The target is 4'-phosphopantetheinyl transferase from unclassified Lachnospiraceae; the sequence shown may be one domain of it.

Target sequence: MFLKVYIADITPLYDEKTYEYYYKKSIPWRQKKADSIKLQKPKCQSIGAGILLKKALENVGVPKNLWSFTEAEFGKAMLTDARELMIDFSLSHSGDKVMCAISDCEVGCDVEMIKDNTKVANRFFTEHEAELARDNAEVFTRIWTLKESFIKATGEGLKRPLNSFEICFEGDYERTGILRVTGVKGDGIEPDTFSLYEWDCDAGYRYSVCVKATELTPEMELVKLINRQG

Starting binder, a minibinder of 86 residues: SIREEFRRLLRRAMREARAADSQEEKVRIAARYLQRLQDLGMERGFAHFLQMMALAYANGEVDADEVMDALESGAGGDLFDFFDDD

Every statement about binding here is inferred from computed structures; nothing was measured.

The first step puts glutamine in place of Leu34, on the binder's second helix. The mutant is a better predicted binder than the starting design, so it becomes the baseline. Leu34 rests against Leu158 of the target, a greasy contact between two nonpolar side chains. Gln34 keeps only a marginal touch on that residue. The contacts show a loss rather than a gain, so they don't explain the result. One possible inference is that a polar side chain suits a spot the target covers so lightly.

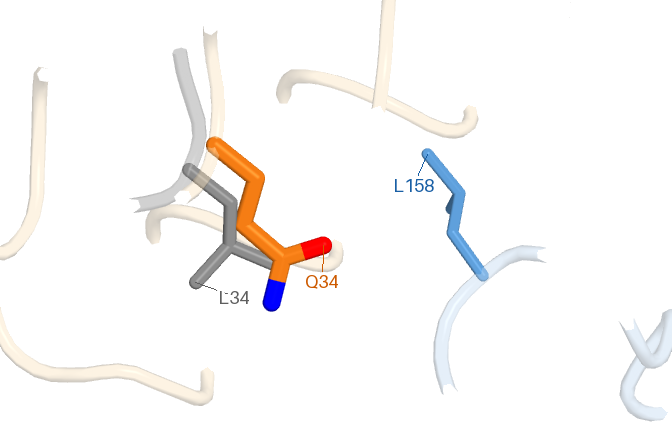
Glutamine in place of Leu34, with the old side chain in gray, the new one in orange and the target's Leu158 in blue. Dashes in these pictures mark polar contacts in a single prediction; some don't hold up in repeat predictions, and the text doesn't count them.

The next step puts phenylalanine in place of Arg44, at the start of the binder's third helix. The design ranks level with the baseline, which stays as it was. Arg44 forms a salt bridge with the target's Glu148, but it also lies close to Lys152, which carries the same positive charge. Phe44 gives up the salt bridge and rests against Glu148, Ile151 and Lys152 instead. Elsewhere, Glu43 loses its hydrogen bonds to Gln45 and to the backbone of Gly95. The likely reading is that new nonpolar contact roughly pays for the lost polar ones.

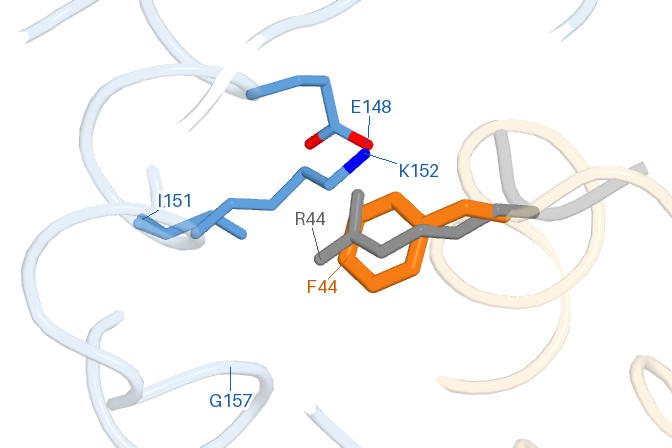
Phenylalanine in place of Arg44, near the target's Glu148, Ile151 and Lys152.

Tyrosine in place of His48, one turn further along the third helix, is the mutation in the following step. It is predicted to be strongly harmful, and the baseline is kept. His48 makes a hydrogen bond to the target's Glu148 and also lies against Leu158 and Leu162. Tyr48 touches more of the target, adding Trp144, Ile151 and Gly157, yet the hydrogen bond to Glu148 is gone. Glu43 also loses its bond to the backbone of Gly95. A larger contact list is clearly no guarantee of a better design; the bulkier ring may simply fit poorly in a place that histidine fills well.

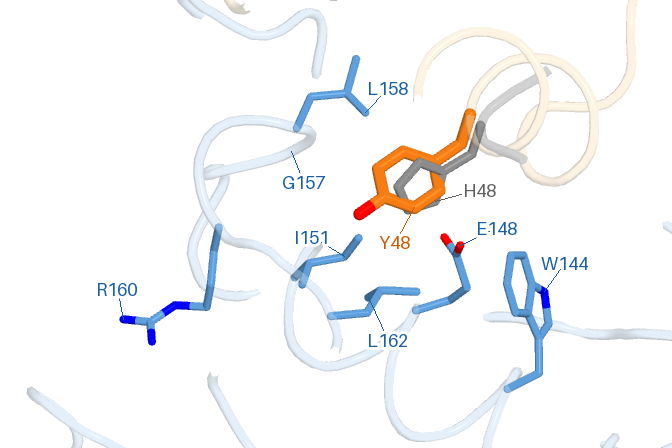
Tyrosine in place of His48, among the target's Trp144, Glu148, Ile151, Leu158 and Leu162.

In the next step, isoleucine replaces Leu79, which sits in a loop near the binder's C-terminal end. The mutation is predicted to be harmless, neither helping nor hurting, and the baseline stands. Leu79 leans on the target's Asn117, while Ile79 has no lasting contact with the target at all. That the loss costs nothing suggests the original contact contributes little, as might be expected where a nonpolar side chain meets a polar one.

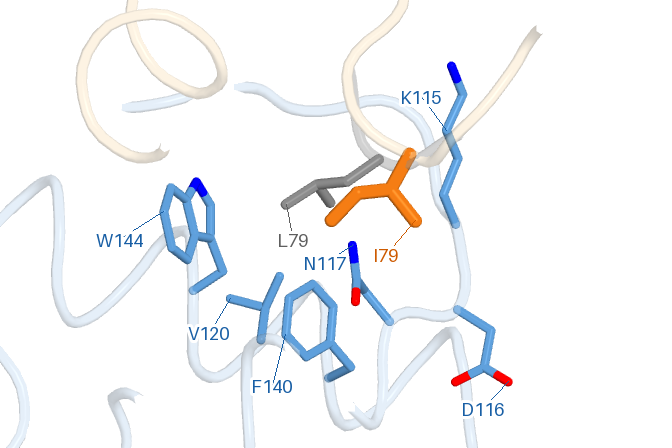
Isoleucine in place of Leu79, near the target's Asn117, Val120 and Trp144.

Leucine in place of Met52 comes next, in the middle of the third helix. The modelled interaction is about as strong as before, and the baseline does not change. Met52 reaches into a nonpolar patch of the target made by Phe124, Trp144 and Leu162. Leu52 keeps Phe124 and Leu162 and exchanges Trp144 for Leu158. Both side chains are nonpolar and similar in size, which probably explains why either one serves.

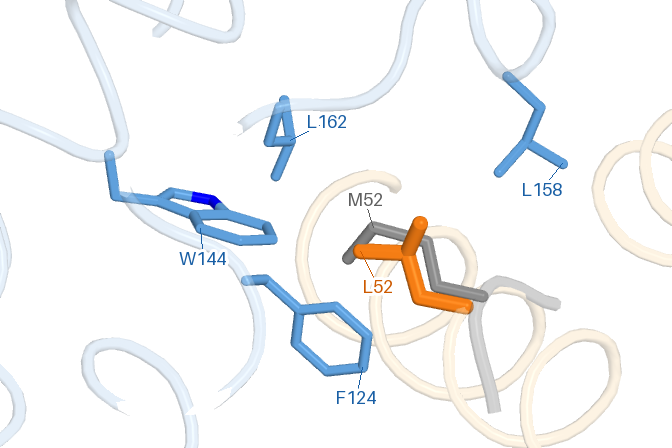
Leucine in place of Met52, facing the target's Phe124, Trp144, Leu158 and Leu162.

The following step puts alanine in place of Gly76, on the binder's fourth helix. The design ranks the same as the baseline, which is retained. Gly76 only grazes the target's Asn117, and so does Ala76. The mutation adds a single methyl group at the rim of the interface, so it is no surprise that the prediction hardly responds.

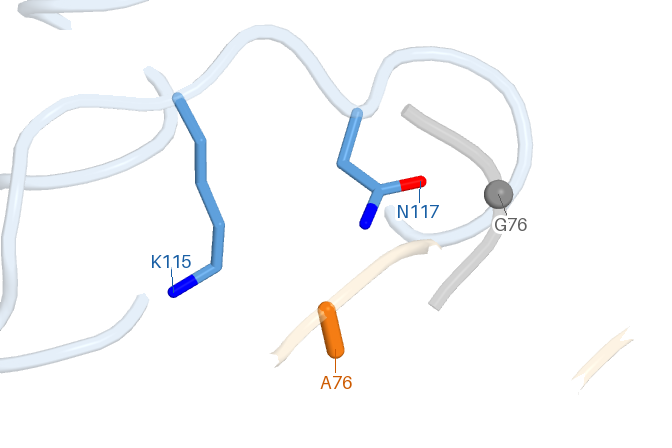
Alanine in place of Gly76, near the target's Lys115 and Asn117, with the old binder laid onto the new pose.

Next, glutamate takes the place of Phe49, on the third helix directly after His48. The mutation is predicted to stabilize the complex, and the design carrying both Gln34 and Glu49 becomes the baseline. Phe49 rests against the target's Val120 and Phe124. Glu49 lets go of Phe124, stays against Val120 and gains a hydrogen bond to Asn117. The likely benefit is that a polar neighbor, Asn117, now has a polar partner. Phe124 is not abandoned either, since Met52 and Met53 of the binder still cover it.

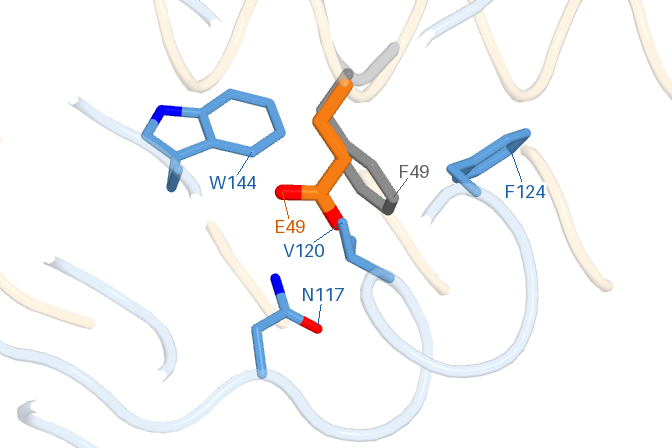
Glutamate in place of Phe49, near the target's Asn117, Val120 and Phe124.

Isoleucine in place of Val27, on the second helix, is tried on this new baseline. The result is a tie, and the baseline is unchanged. Val27 lies against the target's Lys159, and Ile27 does the same. The two side chains differ by one carbon and are both nonpolar, so the extra size seems to find nothing new to hold.

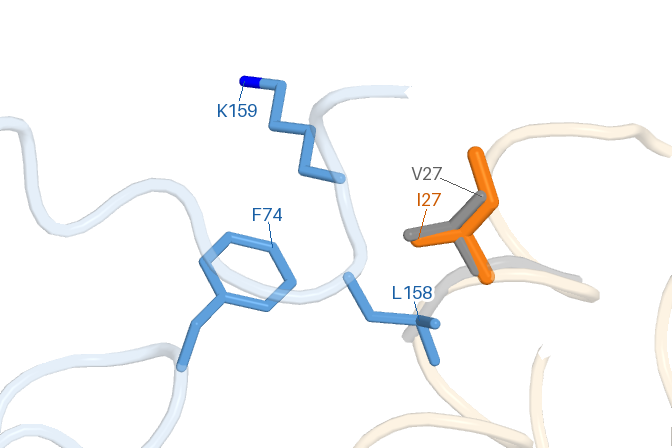
Isoleucine in place of Val27, near the target's Phe74, Leu158 and Lys159.

The next step puts proline in place of Gly45, near the start of the third helix. It is a far poorer predicted binder, and the baseline is kept. Gly45 only brushes the target's Glu112 and Trp144, whereas Pro45 presses against both. Val27, Gln34 and His48 also gain contact with Leu158. Nothing on the contact list is lost, so the contacts do not account for the drop. Proline is bulkier and more rigid than glycine, and a plausible inference is that this position cannot accommodate it.

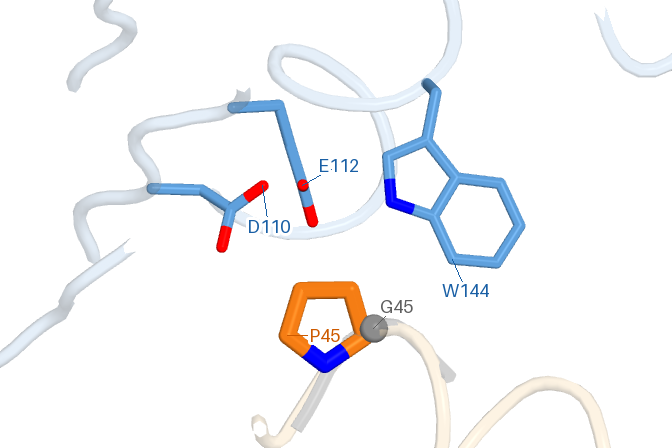
Proline in place of Gly45, near the target's Asp110, Glu112 and Trp144.

Leucine in place of Glu61, in the loop after the third helix, follows. The mutation leaves the ranking essentially where it was, and the baseline remains. Glu61 makes only slight contact with the target's Arg123, despite their opposite charges, and Leu61 makes no lasting contact. In the baseline, Arg123 already has a salt bridge with Glu66 of the binder, which may be why Glu61 is not missed.

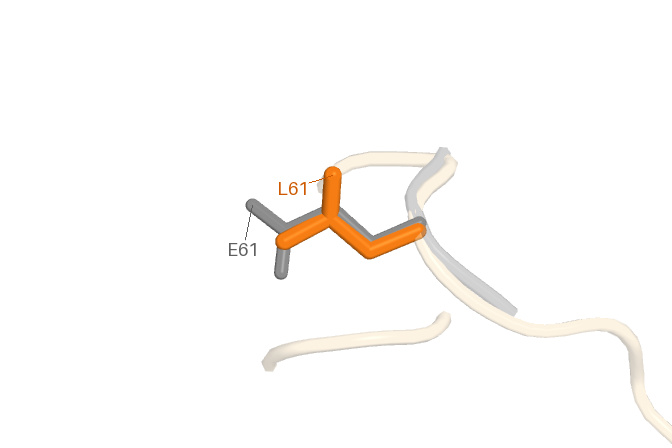
Leucine in place of Glu61, where no target residue is close enough to be drawn.

The next step returns to Met52 and again puts leucine there, this time with Glu49 beside it on the helix instead of Phe49. Once more the prediction does not separate mutant from baseline, and methionine stays. Leu52 keeps Phe124 and Trp144 of the target, loses Leu162 and picks up Leu158, while His48 gains contact with Trp144. The details differ from the earlier attempt but the lesson agrees: this patch appears to accept either nonpolar side chain.

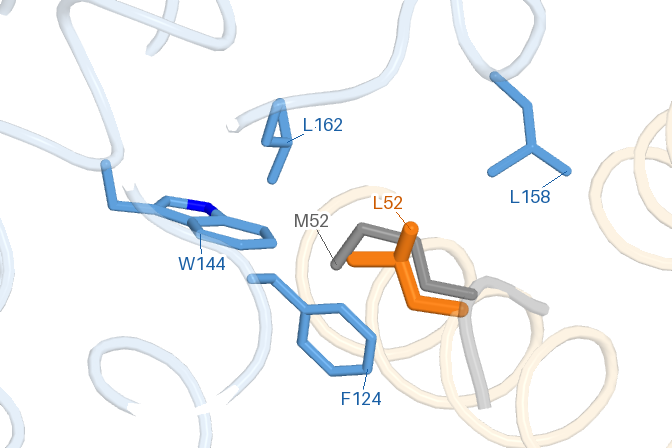
Leucine in place of Met52 in the presence of Glu49, facing the target's Phe124, Trp144, Leu158 and Leu162.

Glutamine in place of Leu55, further along the third helix, is the mutation in the following step. It ranks much lower than the baseline, which stands. Leu55 rests against the target's Leu158. With Gln55, the model no longer settles on a trustworthy placement of the binder, so there are no new contacts to interpret. The same exchange at position 34, also facing Leu158, ranks higher, so polarity near Leu158 cannot be the whole story. The contacts do not reveal what makes Leu55 different.

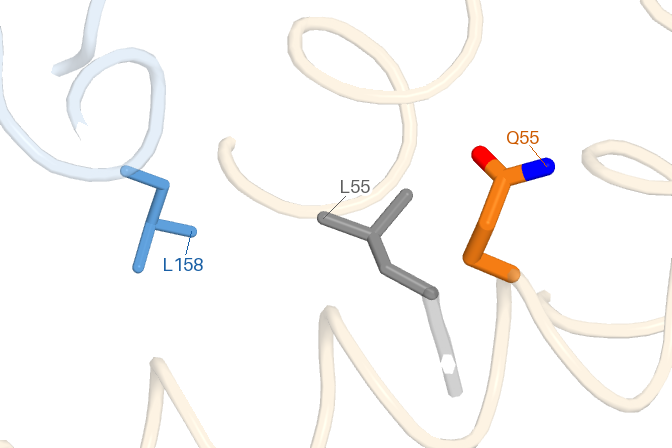
Glutamine in place of Leu55, near the target's Leu158.

Next, methionine replaces Gly41, in the loop between the second and third helices. The mutation is predicted to destabilize the complex severely, and the baseline is retained. Gly41 lightly meets the target's Pro42. Met41 lies against Pro42 and Ile37, but the whole binder shifts in its modelled position. Glu24 gains a salt bridge with Lys159, Val27 reaches Phe74 and Gln34 reaches Leu158, while Glu43 loses its hydrogen bond to Ser94 and His48 loses Leu162. The long side chain probably has no room in the original arrangement and pushes the binder out of it.

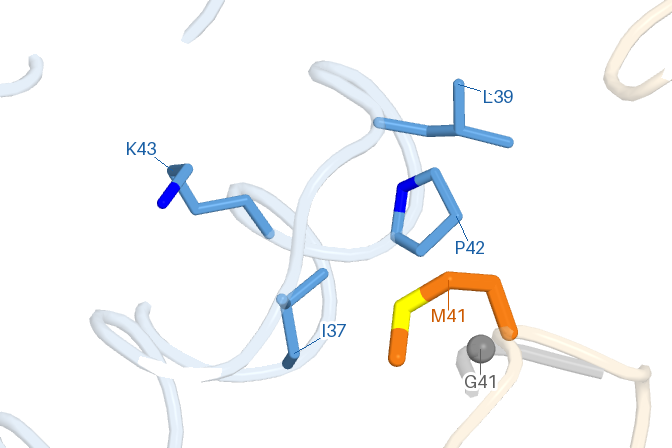
Methionine in place of Gly41, near the target's Ile37, Leu39 and Pro42.

The step after that puts tyrosine in place of Asp85, next to the binder's C-terminal residue. The outcome is indistinguishable from the baseline, which carries on. Neither Asp85 nor Tyr85 holds any lasting contact with the target. Even a change from a small charged side chain to a large aromatic one has little effect when it happens away from the interface.

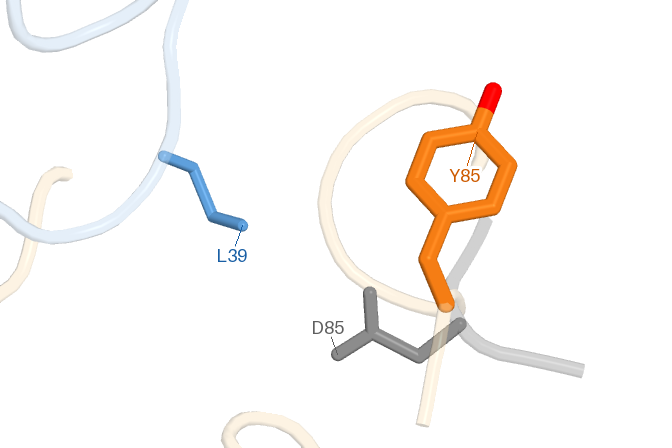
Tyrosine in place of Asp85, with the target's Leu39 as the nearest residue drawn.

Lysine in place of Ala31, on the second helix, comes next. The modelled interaction gets weaker, and alanine is kept. Ala31 sits against the target's Phe74. Lys31 stays there, adds Leu158 and makes a hydrogen bond to the backbone of Glu156. Gln34 and His48 also gain contact with Leu158, but Leu55 loses its own. A likely reading is that the much larger side chain crowds a place suited to a small one, at a cost the new hydrogen bond does not cover.

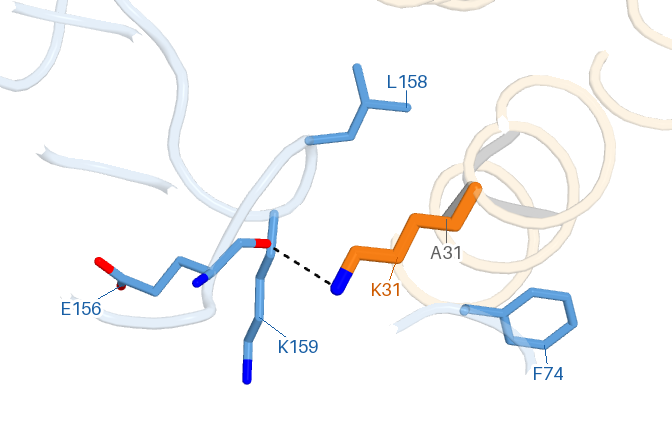
Lysine in place of Ala31, near the target's Phe74, Glu156, Leu158 and Lys159.

In the next step, serine replaces Asp39, near the end of the second helix. The prediction barely moves, and the baseline stays. Asp39 has only passing contact with the target's Lys33, Ser36 and Ile37, and no salt bridge forms with the lysine. Ser39 still grazes Ser36 and Ile37, and Gln35 gains contact with Gly75. Because the negative charge is not used in a firm pairing, removing it probably costs little.

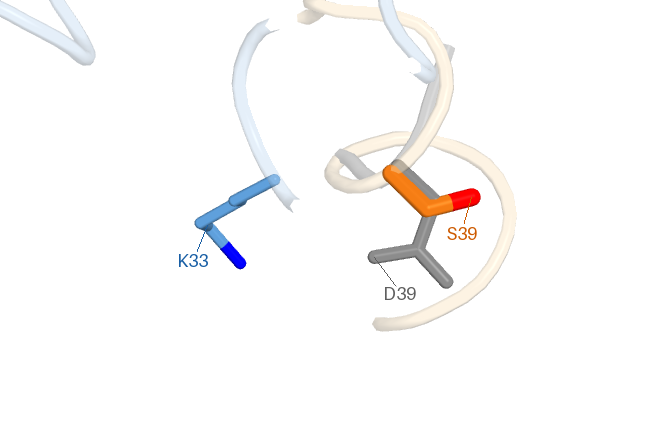
Serine in place of Asp39, near the target's Lys33.

Valine in place of Ala30, also on the second helix, is the mutation in the step that follows. It is a poorer predicted binder, and the baseline is left as it was. Ala30 has slight contact with the target's Leu158, and Val30 meets it more fully. Meanwhile Arg28 loses its salt bridge with Glu73, and Glu43 loses its hydrogen bond to Ser94. The probable reason is that a little extra nonpolar contact does not make up for those polar losses.

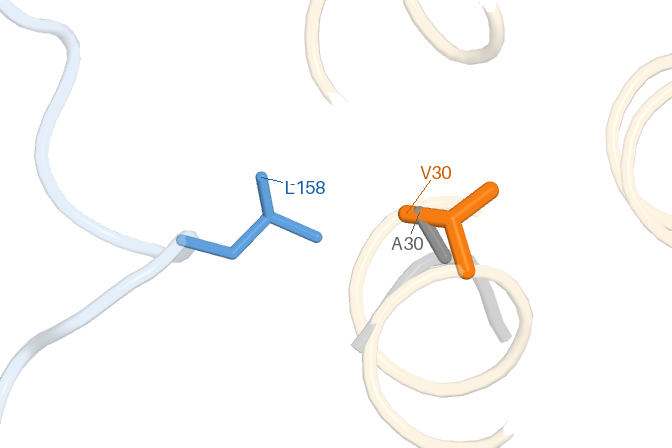
Valine in place of Ala30, near the target's Leu158.

No later mutation displaces the design set at position 49, so the overall best is the starting binder with glutamine at position 34 and glutamate at position 49. It ranks higher than the start, and its modelled interface is a confident one.

Best design: SIREEFRRLLRRAMREARAADSQEEKVRIAARYQQRLQDLGMERGFAHELQMMALAYANGEVDADEVMDALESGAGGDLFDFFDDD

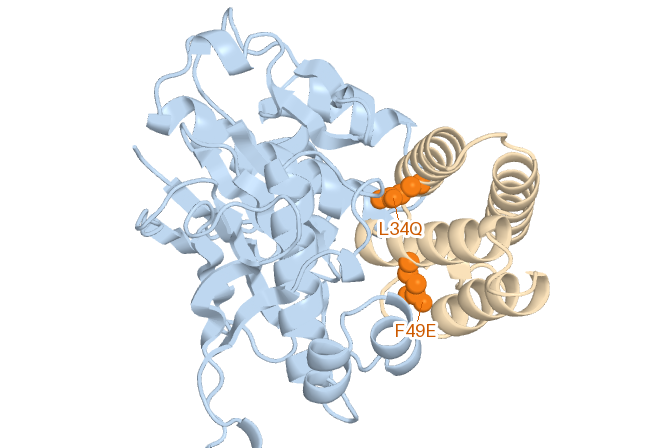
The whole final complex, with the target in pale blue, the binder in pale orange and the side chains that differ from the start as orange spheres.

What the predictions favor is a binder whose third helix carries most of the interface. Position 48 wants histidine, which bonds to the target's Glu148; tyrosine there is strongly disfavored. Position 49 favors glutamate, which can reach Asn117, over phenylalanine. Position 52 needs a nonpolar side chain for the patch around Phe124, and methionine and leucine do equally well. Position 55 favors leucine over glutamine. Position 44 is more forgiving, since arginine paired with Glu148 and phenylalanine rank alike.

The second helix wants small residues where it runs close to the target: alanine at 30 and 31 outranks valine and lysine. Position 27 accepts valine or isoleucine, and position 34 prefers glutamine to leucine. Arg28, paired with Glu73, and Glu43, bonded to Gln45, Ser94 and the backbone of Gly95, appear to be useful polar anchors. Neither was mutated, though, so their value is only suggested by the poorer designs in which some of those bonds disappear alongside other changes.

The glycines at 41 and 45 are best left alone, as methionine and proline there are strongly disfavored. Positions 39, 61, 76, 79 and 85 tolerate the changes tried and offer little leverage. The broadest caution is that added contact is not the same as improvement: several mutations that touch more of the target rank lower, while one of the two that help touches less.